# An antibody Fv against the helix of a Paenibacillus acetyltransferase

The starting design was an antibody Fv that sat against a helix and the neighboring strands of an acetyltransferase (GNAT) domain-containing protein from Paenibacillus. All structures and binding effects described here were computed, and none was checked by experiment.

Target: MKPKWAVVLMSRLIKHAELHEAGIVLLTIREAFQEFEGKLIPQSGALRETEASIRGEIAEGGGAVIVWDGAEPIGAAVYSFKDSYLYIGRVSVKPAWRGKGIGREIMAYLEGFAVDSGCSETEVGVRLSIPGNVNFYAGMQYEVREHLFYPEGTDSWYVMRKRIV

Starting Fv: VH: DVKLVESGGGLVKLGGSLKLSCAASGFTVYYYRMSWVRQTPEKRLELVAVILAVRGKTYYPDTVKGRFTISRDNAQNTLYLQMSSLKSEDTALYYCARYTPGPDGYMDYWGQGTTLTVSS VL: DVVMTQTPLSLPVSLGDQASISCRSSQSLLLSNGNTVLHWYLQKPGQSPKLLIYKVSNRASGVPDRFSGSGSGTDFTLKISRVEAEDLGVYFCSQTLLFNTTFGGGTKLEIK

Structure prediction before any mutation:
Amino acid sequence: MKPKWAVVLMSRLIKHAELHEAGIVLLTIREAFQEFEGKLIPQSGALRETEASIRGEIAEGGGAVIVWDGAEPIGAAVYSFKDSYLYIGRVSVKPAWRGKGIGREIMAYLEGFAVDSGCSETEVGVRLSIPGNVNFYAGMQYEVREHLFYPEGTDSWYVMRKRIV
Amino acid sequence: DVKLVESGGGLVKLGGSLKLSCAASGFTVYYYRMSWVRQTPEKRLELVAVILAVRGKTYYPDTVKGRFTISRDNAQNTLYLQMSSLKSEDTALYYCARYTPGPDGYMDYWGQGTTLTVSS
Amino acid sequence: DVVMTQTPLSLPVSLGDQASISCRSSQSLLLSNGNTVLHWYLQKPGQSPKLLIYKVSNRASGVPDRFSGSGSGTDFTLKISRVEAEDLGVYFCSQTLLFNTTFGGGTKLEIK
């Protein structure tokens, strides 16, 4: 059995971002998506976010979450409400923290939050040129609802949804 | 530390109105399902109102629907129960309670309660 | 509404006895995610209800292991293996299907 001090070192918390934390959300998203700069055509919308765009999301009835390891932000996502579903976007885990299930923790947290907010589904957009992303969401029972193409014809994405009630 | 403190109870005549408050600390009310539960003099527990997170959809049992309104003030982190057309059967100790997140949520924290007495 | 029926309504015991409380729901409490939304609360004299057991068998923080919950579908049981004075009070079962939480009628655990 591992020492008890090792268990204490894995204290992660997911919290909704307050308006003044928009910069932390932005920097976390940028750090997570930086590896795609110059590699996706068109460029990821995550890399076009600004502090103002994140503040707008938080202030206008949507929001963001930050995953904290102590005082260190290690992951983030943004969300917005539609009629019957919660859209979840910019799901971000800092590269040094990947492979530890944090992306699944973010999704599970927001799925529970969506239920508490009266939604019947959650939705993600999944870019096909990023390897493994479709399988990641399919493994969490997300199902493809629509296949959409960028105007440049260089890439496409799935609209994927999960029934949460 | 999560804490819920109810206030505003008192003695009210049949047909009267009263507004209860629940001050919350240690969490943000806006992001949680919240409820009012009453305990009758016979010690039975009854849900009387629920408000959902964020968009604030509300639910009421038929016994109070149309007479009770749950609401919240996010700036003050406070939950309210506005009661009107009060009946003798509304006499109870009123608690506010928080649900844990998600579809399998349960009430994990309760306040100490505030008493409403409806006089005939 | 989901009706929750507790038996017995009163349970007189001696300290050190085993105690058993039954709760039955008018419909299954199993969600599609595999969780069963049946919970137990203890209300000690002069206090508000406090969570004891959640989702059938999970002890809340600080609840001693002499408390155990079991059951499935519509039939549930709370057991106390050795009753202590701090266990006295009223026990309520509760269900949280949908947005309409309901409670059992309560079981008063008291000294003979």

Numbering runs sequentially along each chain, and binder residues are marked VH or VL. The helix residue D116 on the target formed a salt bridge with VH R33 and hydrogen bonds with the backbones of VH A53 and G102. VH Y31 rested on target H16 and F113, VH V54 on F81 and F113, and VH P103 on V115. VH R55 lay against target F81 and hydrogen-bonded to the backbone of K82 and D83.

Each step was compared with the reference, the best design up to that point.

## The loops around target D116

Step 1 changed P to Y at position 101 of VH and F to W at position 99 of VL, and was predicted to bind far worse. These CDR3 residues had only grazed target D116 and V115, respectively. Two larger rings might have crowded the helix, but the variant could not be placed reliably, and the starting design remained the reference.

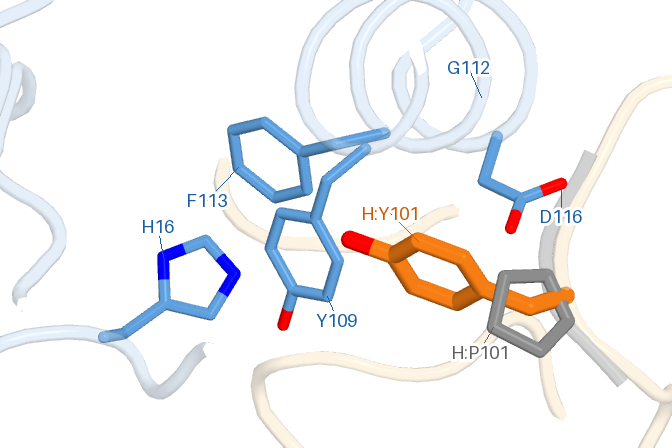
VH P to Y at position 101 near target H16, Y109, F113 and D116, with the old side chain gray, the new one orange and target residues blue. The close-ups each come from a single predicted structure, whose polar contacts are dashed; some don't hold up in repeat predictions, and the text doesn't count them.

In step 2, VH went from Y to L at position 31 and R to N at position 55, which was predicted to diminish binding sharply. Leucine lacks the ring that had met target H16 and F113, and asparagine has less reach toward the K82 and D83 backbone. With no dependable model of the complex, neither loss could be singled out.

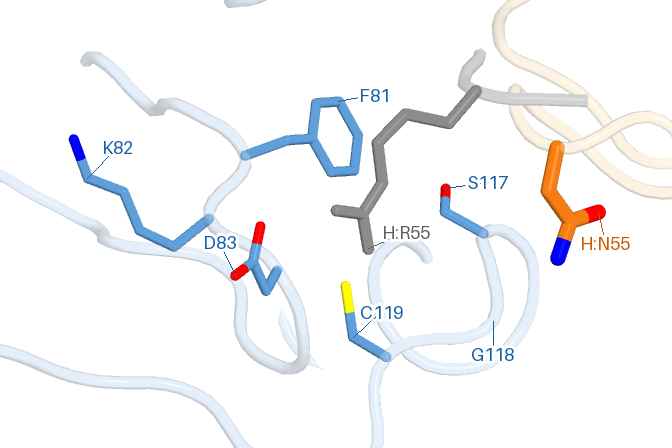
VH R to N at position 55 beside target F81, K82 and D83.

Step 3 paired Y to F at position 31 with R to D at position 33, both in VH, and was far inferior by the score. Phenylalanine kept the ring, whereas aspartate replaced the salt-bridge partner of target D116 with a like charge. Repulsion was a plausible cause, although the binding geometry was unresolved.

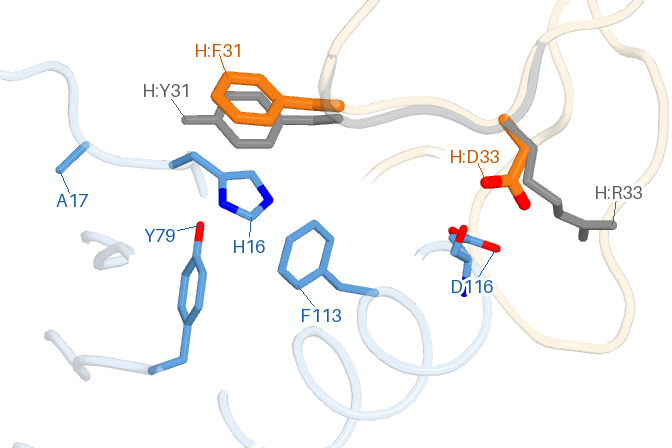
VH Y to F at position 31 and R to D at position 33, overlaid on the earlier pose near target H16, F113 and D116.

Step 4 made two substitutions in CDR-H2 of VH, L to R at position 52 and R to F at position 55, predicted together to be very harmful. The leucine had skimmed target residues 116 to 118, where a long, charged chain may have fitted poorly. Phenylalanine could not replace arginine's hydrogen bonds to the target loop. No convincing pose emerged.

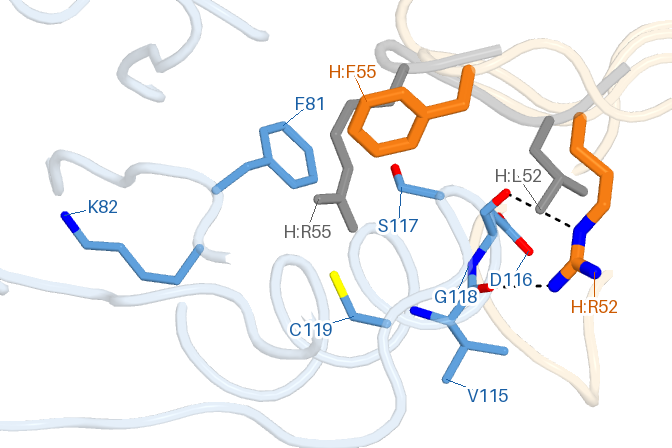
VH L to R at position 52 and R to F at position 55 near target F81, K82, D116 and S117.

For step 5, VH received L to N at position 52, G to T at position 102 and P to M at position 103. The variant was predicted to bind much worse. Its placement was uncertain, but the glycine's backbone had bonded to target D116 beside the proline's contact with V115, and larger residues may have disrupted that close approach.

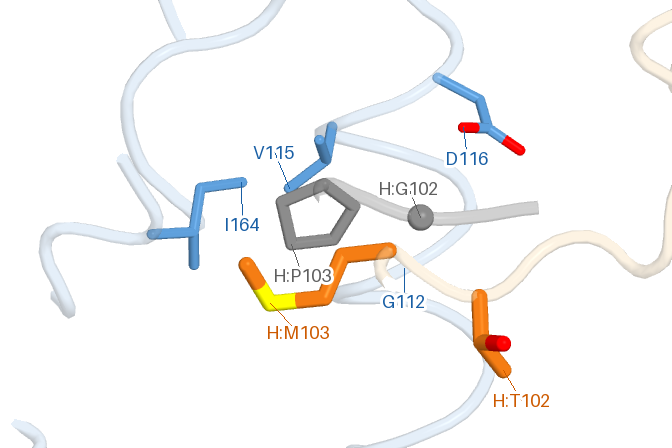
VH G to T at position 102 and P to M at position 103 near target G112, V115 and D116.

## The CDR3 loops of VH and VL

Step 6 combined P to Y at position 101 and P to V at position 103 in VH with T to K at position 96 in VL. It was predicted to boost binding greatly and became the reference. Where proline had merely brushed target D116, VH Y101 lay across Y109, G112, F113 and D116 and hydrogen-bonded to H16. A broad ring with a polar tip suits such a surface, since the missing side chain at G112 leaves room on the helix.

VH V103 kept the contact with target V115 and added the terminal V165. VL position 96 had no lasting target contact before or after, and VH A53 stopped packing against D116. The same tyrosine had appeared in step 1, so its benefit apparently depended on the accompanying residues, and the credit belonged to the combination.

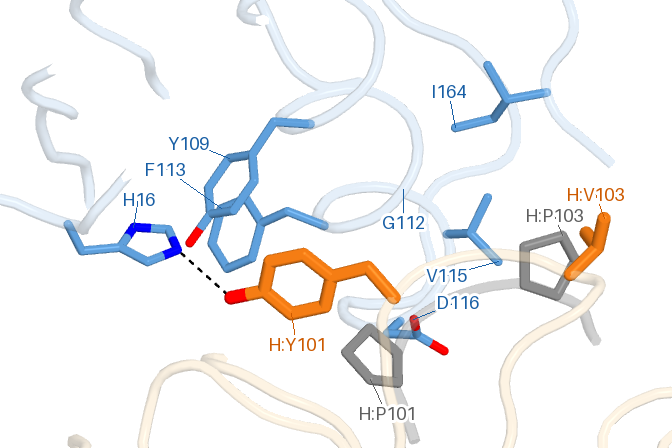
VH P to Y at position 101 and P to V at position 103 near target H16, Y109, F113, V115 and D116.

Step 7 altered VH with A to D at position 53, Y to L at position 101 and G to K at position 102, and was predicted to be severely harmful. It removed the ring and its bond to target H16, put an acid near D116, and enlarged a glycine whose backbone had bonded to G112 and D116. Any of these could explain why no reliable pose was found.

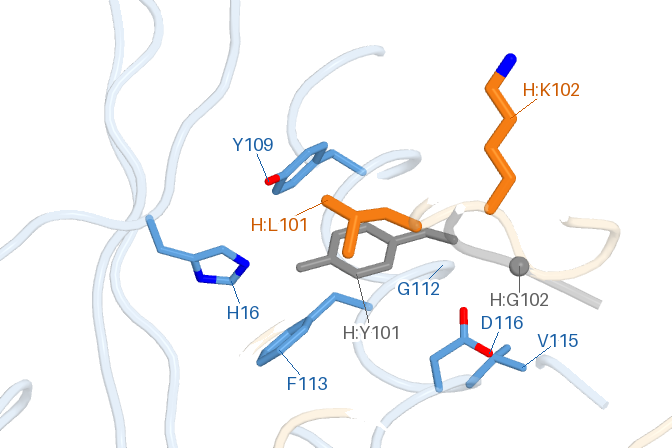
VH Y to L at position 101 and G to K at position 102, overlaid on the earlier pose near target H16, G112 and D116.

Step 8 changed L to N at position 97 and N to S at position 100 in VL, was superior by the score, and became the reference. Neither position touched the target consistently in either design. However, the neighboring VL L98 now packed against target V165, suggesting that the substitutions helped indirectly by repositioning CDR-L3.

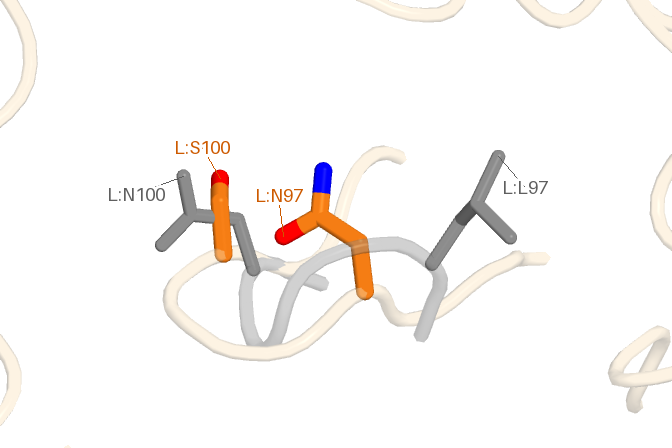
VL L to N at position 97 and N to S at position 100, with no target residue close enough to draw.

## Along the helix and the adjoining strands

In step 9, VH took Y to I at position 31, A to K at position 53 and V to M at position 103, which was predicted to diminish binding heavily. The ring against target H16 and F113 was gone, and longer chains replaced compact ones against S117 and the V115 and V165 pair. Crowding was possible, though no trustworthy pose was available to show it.

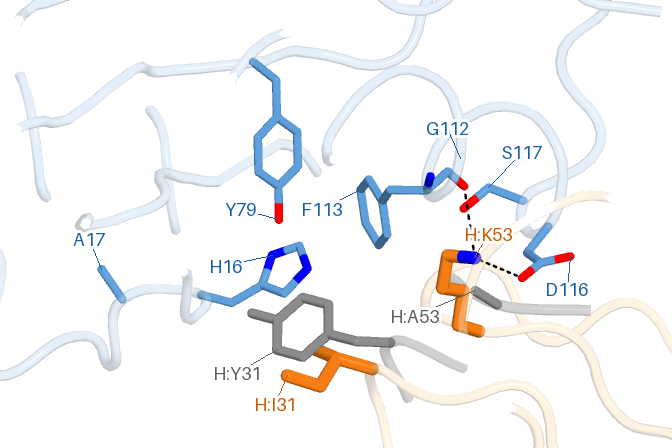
VH Y to I at position 31 and A to K at position 53 near target H16, F113, D116 and S117.

Step 10 brought L to Y at position 52 of VH and L to I at position 98 of VL, and was predicted to bind far worse. The tyrosine packed against target D116, which leucine had only skimmed, while the isoleucine just grazed V115 and V165. Loosening the V165 contact may have mattered, or the ring may have intruded on D116's polar surroundings.

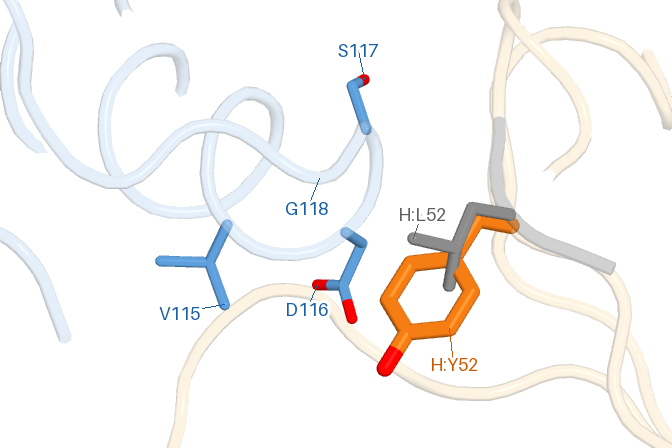
VH L to Y at position 52 beside target V115, D116, S117 and G118.

Step 11, with V to H at position 54 and R to S at position 55 in VH, was predicted to be harmless but brought no gain, so the reference stayed. Histidine kept target F81 but lost F113, which VH A53 picked up. Serine gave up the bonds to K82 and D83 and only brushed S117. Those bonds were apparently dispensable in this setting.

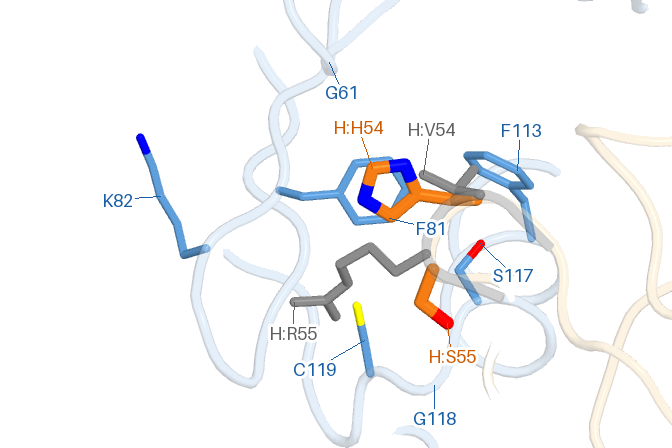
VH V to H at position 54 and R to S at position 55 near target F81, K82, F113 and S117.

Step 12 substituted Y to D at position 31, R to L at position 33 and V to T at position 103 in VH, and was far inferior by the score. It removed the salt bridge to target D116 and made the partners of F113 and V115 more polar. These were likely mismatches, although the pose was too uncertain to tell.

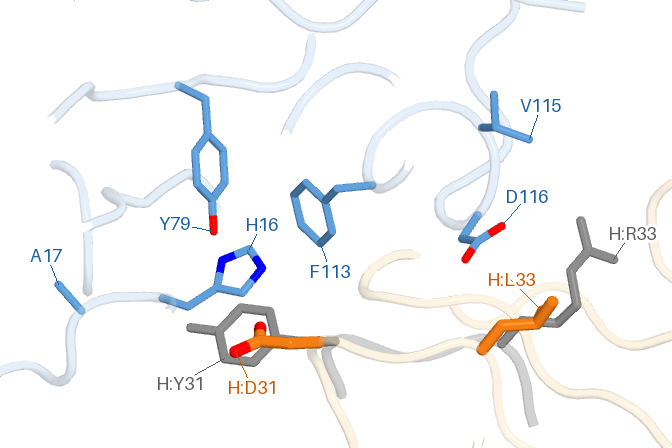
VH Y to D at position 31 and R to L at position 33 near target H16, F113 and D116.

Step 13 repeated VH Y to D at position 31, now with R to K at position 33 and Y to T at position 101. The set was predicted to be very harmful. Lysine preserved the positive charge for target D116, but both rings that had covered H16 and F113 were lost. The Fv had no well-defined placement, and lysine's own effect remained unknown.

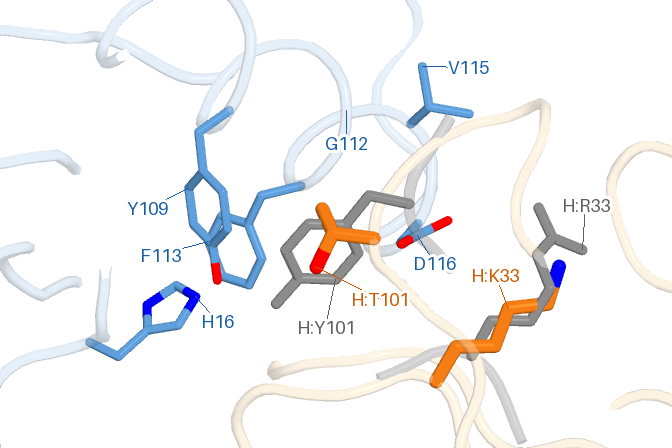
VH R to K at position 33 and Y to T at position 101 near target H16, Y109, F113 and D116.

## The edges of the site

Step 14 changed L to S at position 52 in VH, along with T to S at position 36 and L to R at position 98 in VL. It was predicted to bind worse. VH S52 just reached target D116, VL position 36 stayed out of steady contact, and the pose shifted. VL R98 lost the packing on V165, perhaps because a charged chain is a poor partner for valine.

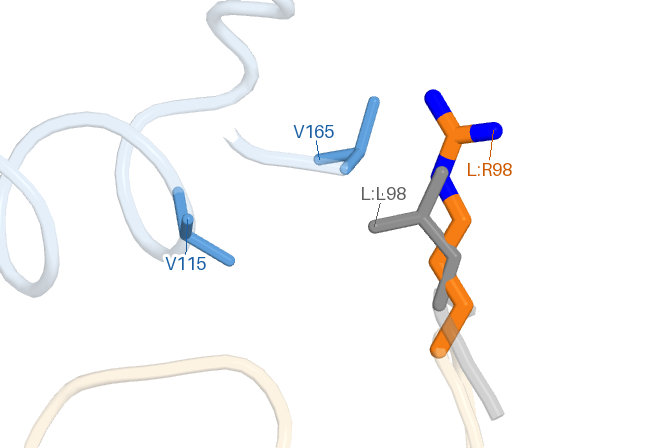
VL L to R at position 98 near target V115 and V165.

Step 15 made T to S at position 28 and Y to L at position 31 in VH, plus K to S at position 96 in VL, and was inferior by the score. VH L31 still packed on target H16 and F113, and the other two positions made no stable contact either way. VH Y32 gained a hydrogen bond to target Y109, VH A53 packing on D116, and VH V54 packing on S117. Yet VH V103 and VL L98 both lost V165, which may have outweighed those gains.

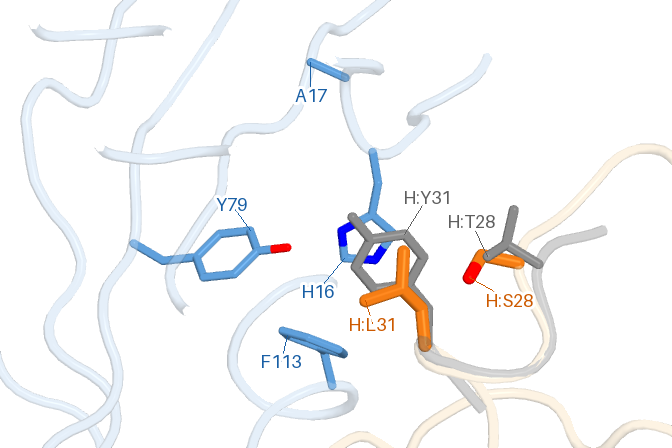
VH T to S at position 28 and Y to L at position 31 near target H16, Y79 and F113.

## The whole interface

The best design came from step 8. It carried VH Y101 and V103 with VL K96, N97 and S100, had a confidently modeled interface, and was predicted to bind far better than the start.

Final Fv: VH: DVKLVESGGGLVKLGGSLKLSCAASGFTVYYYRMSWVRQTPEKRLELVAVILAVRGKTYYPDTVKGRFTISRDNAQNTLYLQMSSLKSEDTALYYCARYTYGVDGYMDYWGQGTTLTVSS VL: DVVMTQTPLSLPVSLGDQASISCRSSQSLLLSNGNTVLHWYLQKPGQSPKLLIYKVSNRASGVPDRFSGSGSGTDFTLKISRVEAEDLGVYFCSQKNLFSTTFGGGTKLEIK

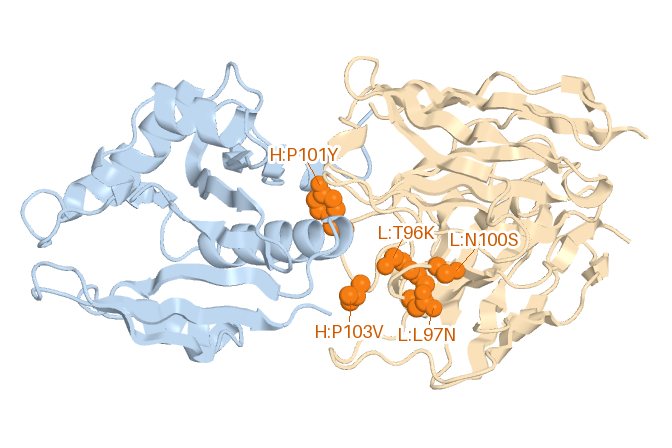
The final complex, with the target pale blue, the binder pale orange and side chains that differ from the start as orange spheres.

The predictions favored surrounding target D116 with a salt bridge from VH R33 and backbone hydrogen bonds from small residues at VH 53 and 102. They favored tyrosine at VH 101, lying along the helix and bonding to target H16, with VH Y31 also covering H16 and F113. Target V115 and V165 were best served by valine at VH 103, with leucine at VL 98 also meeting V165. VH 54 and 55 were more forgiving, accepting histidine and serine together.

The predictions argued against acids near target D116, long side chains at VH 53, 102 and 103, replacing VH L52, and giving up contact with target V165. Because every step combined substitutions, these preferences remain inferences about individual positions.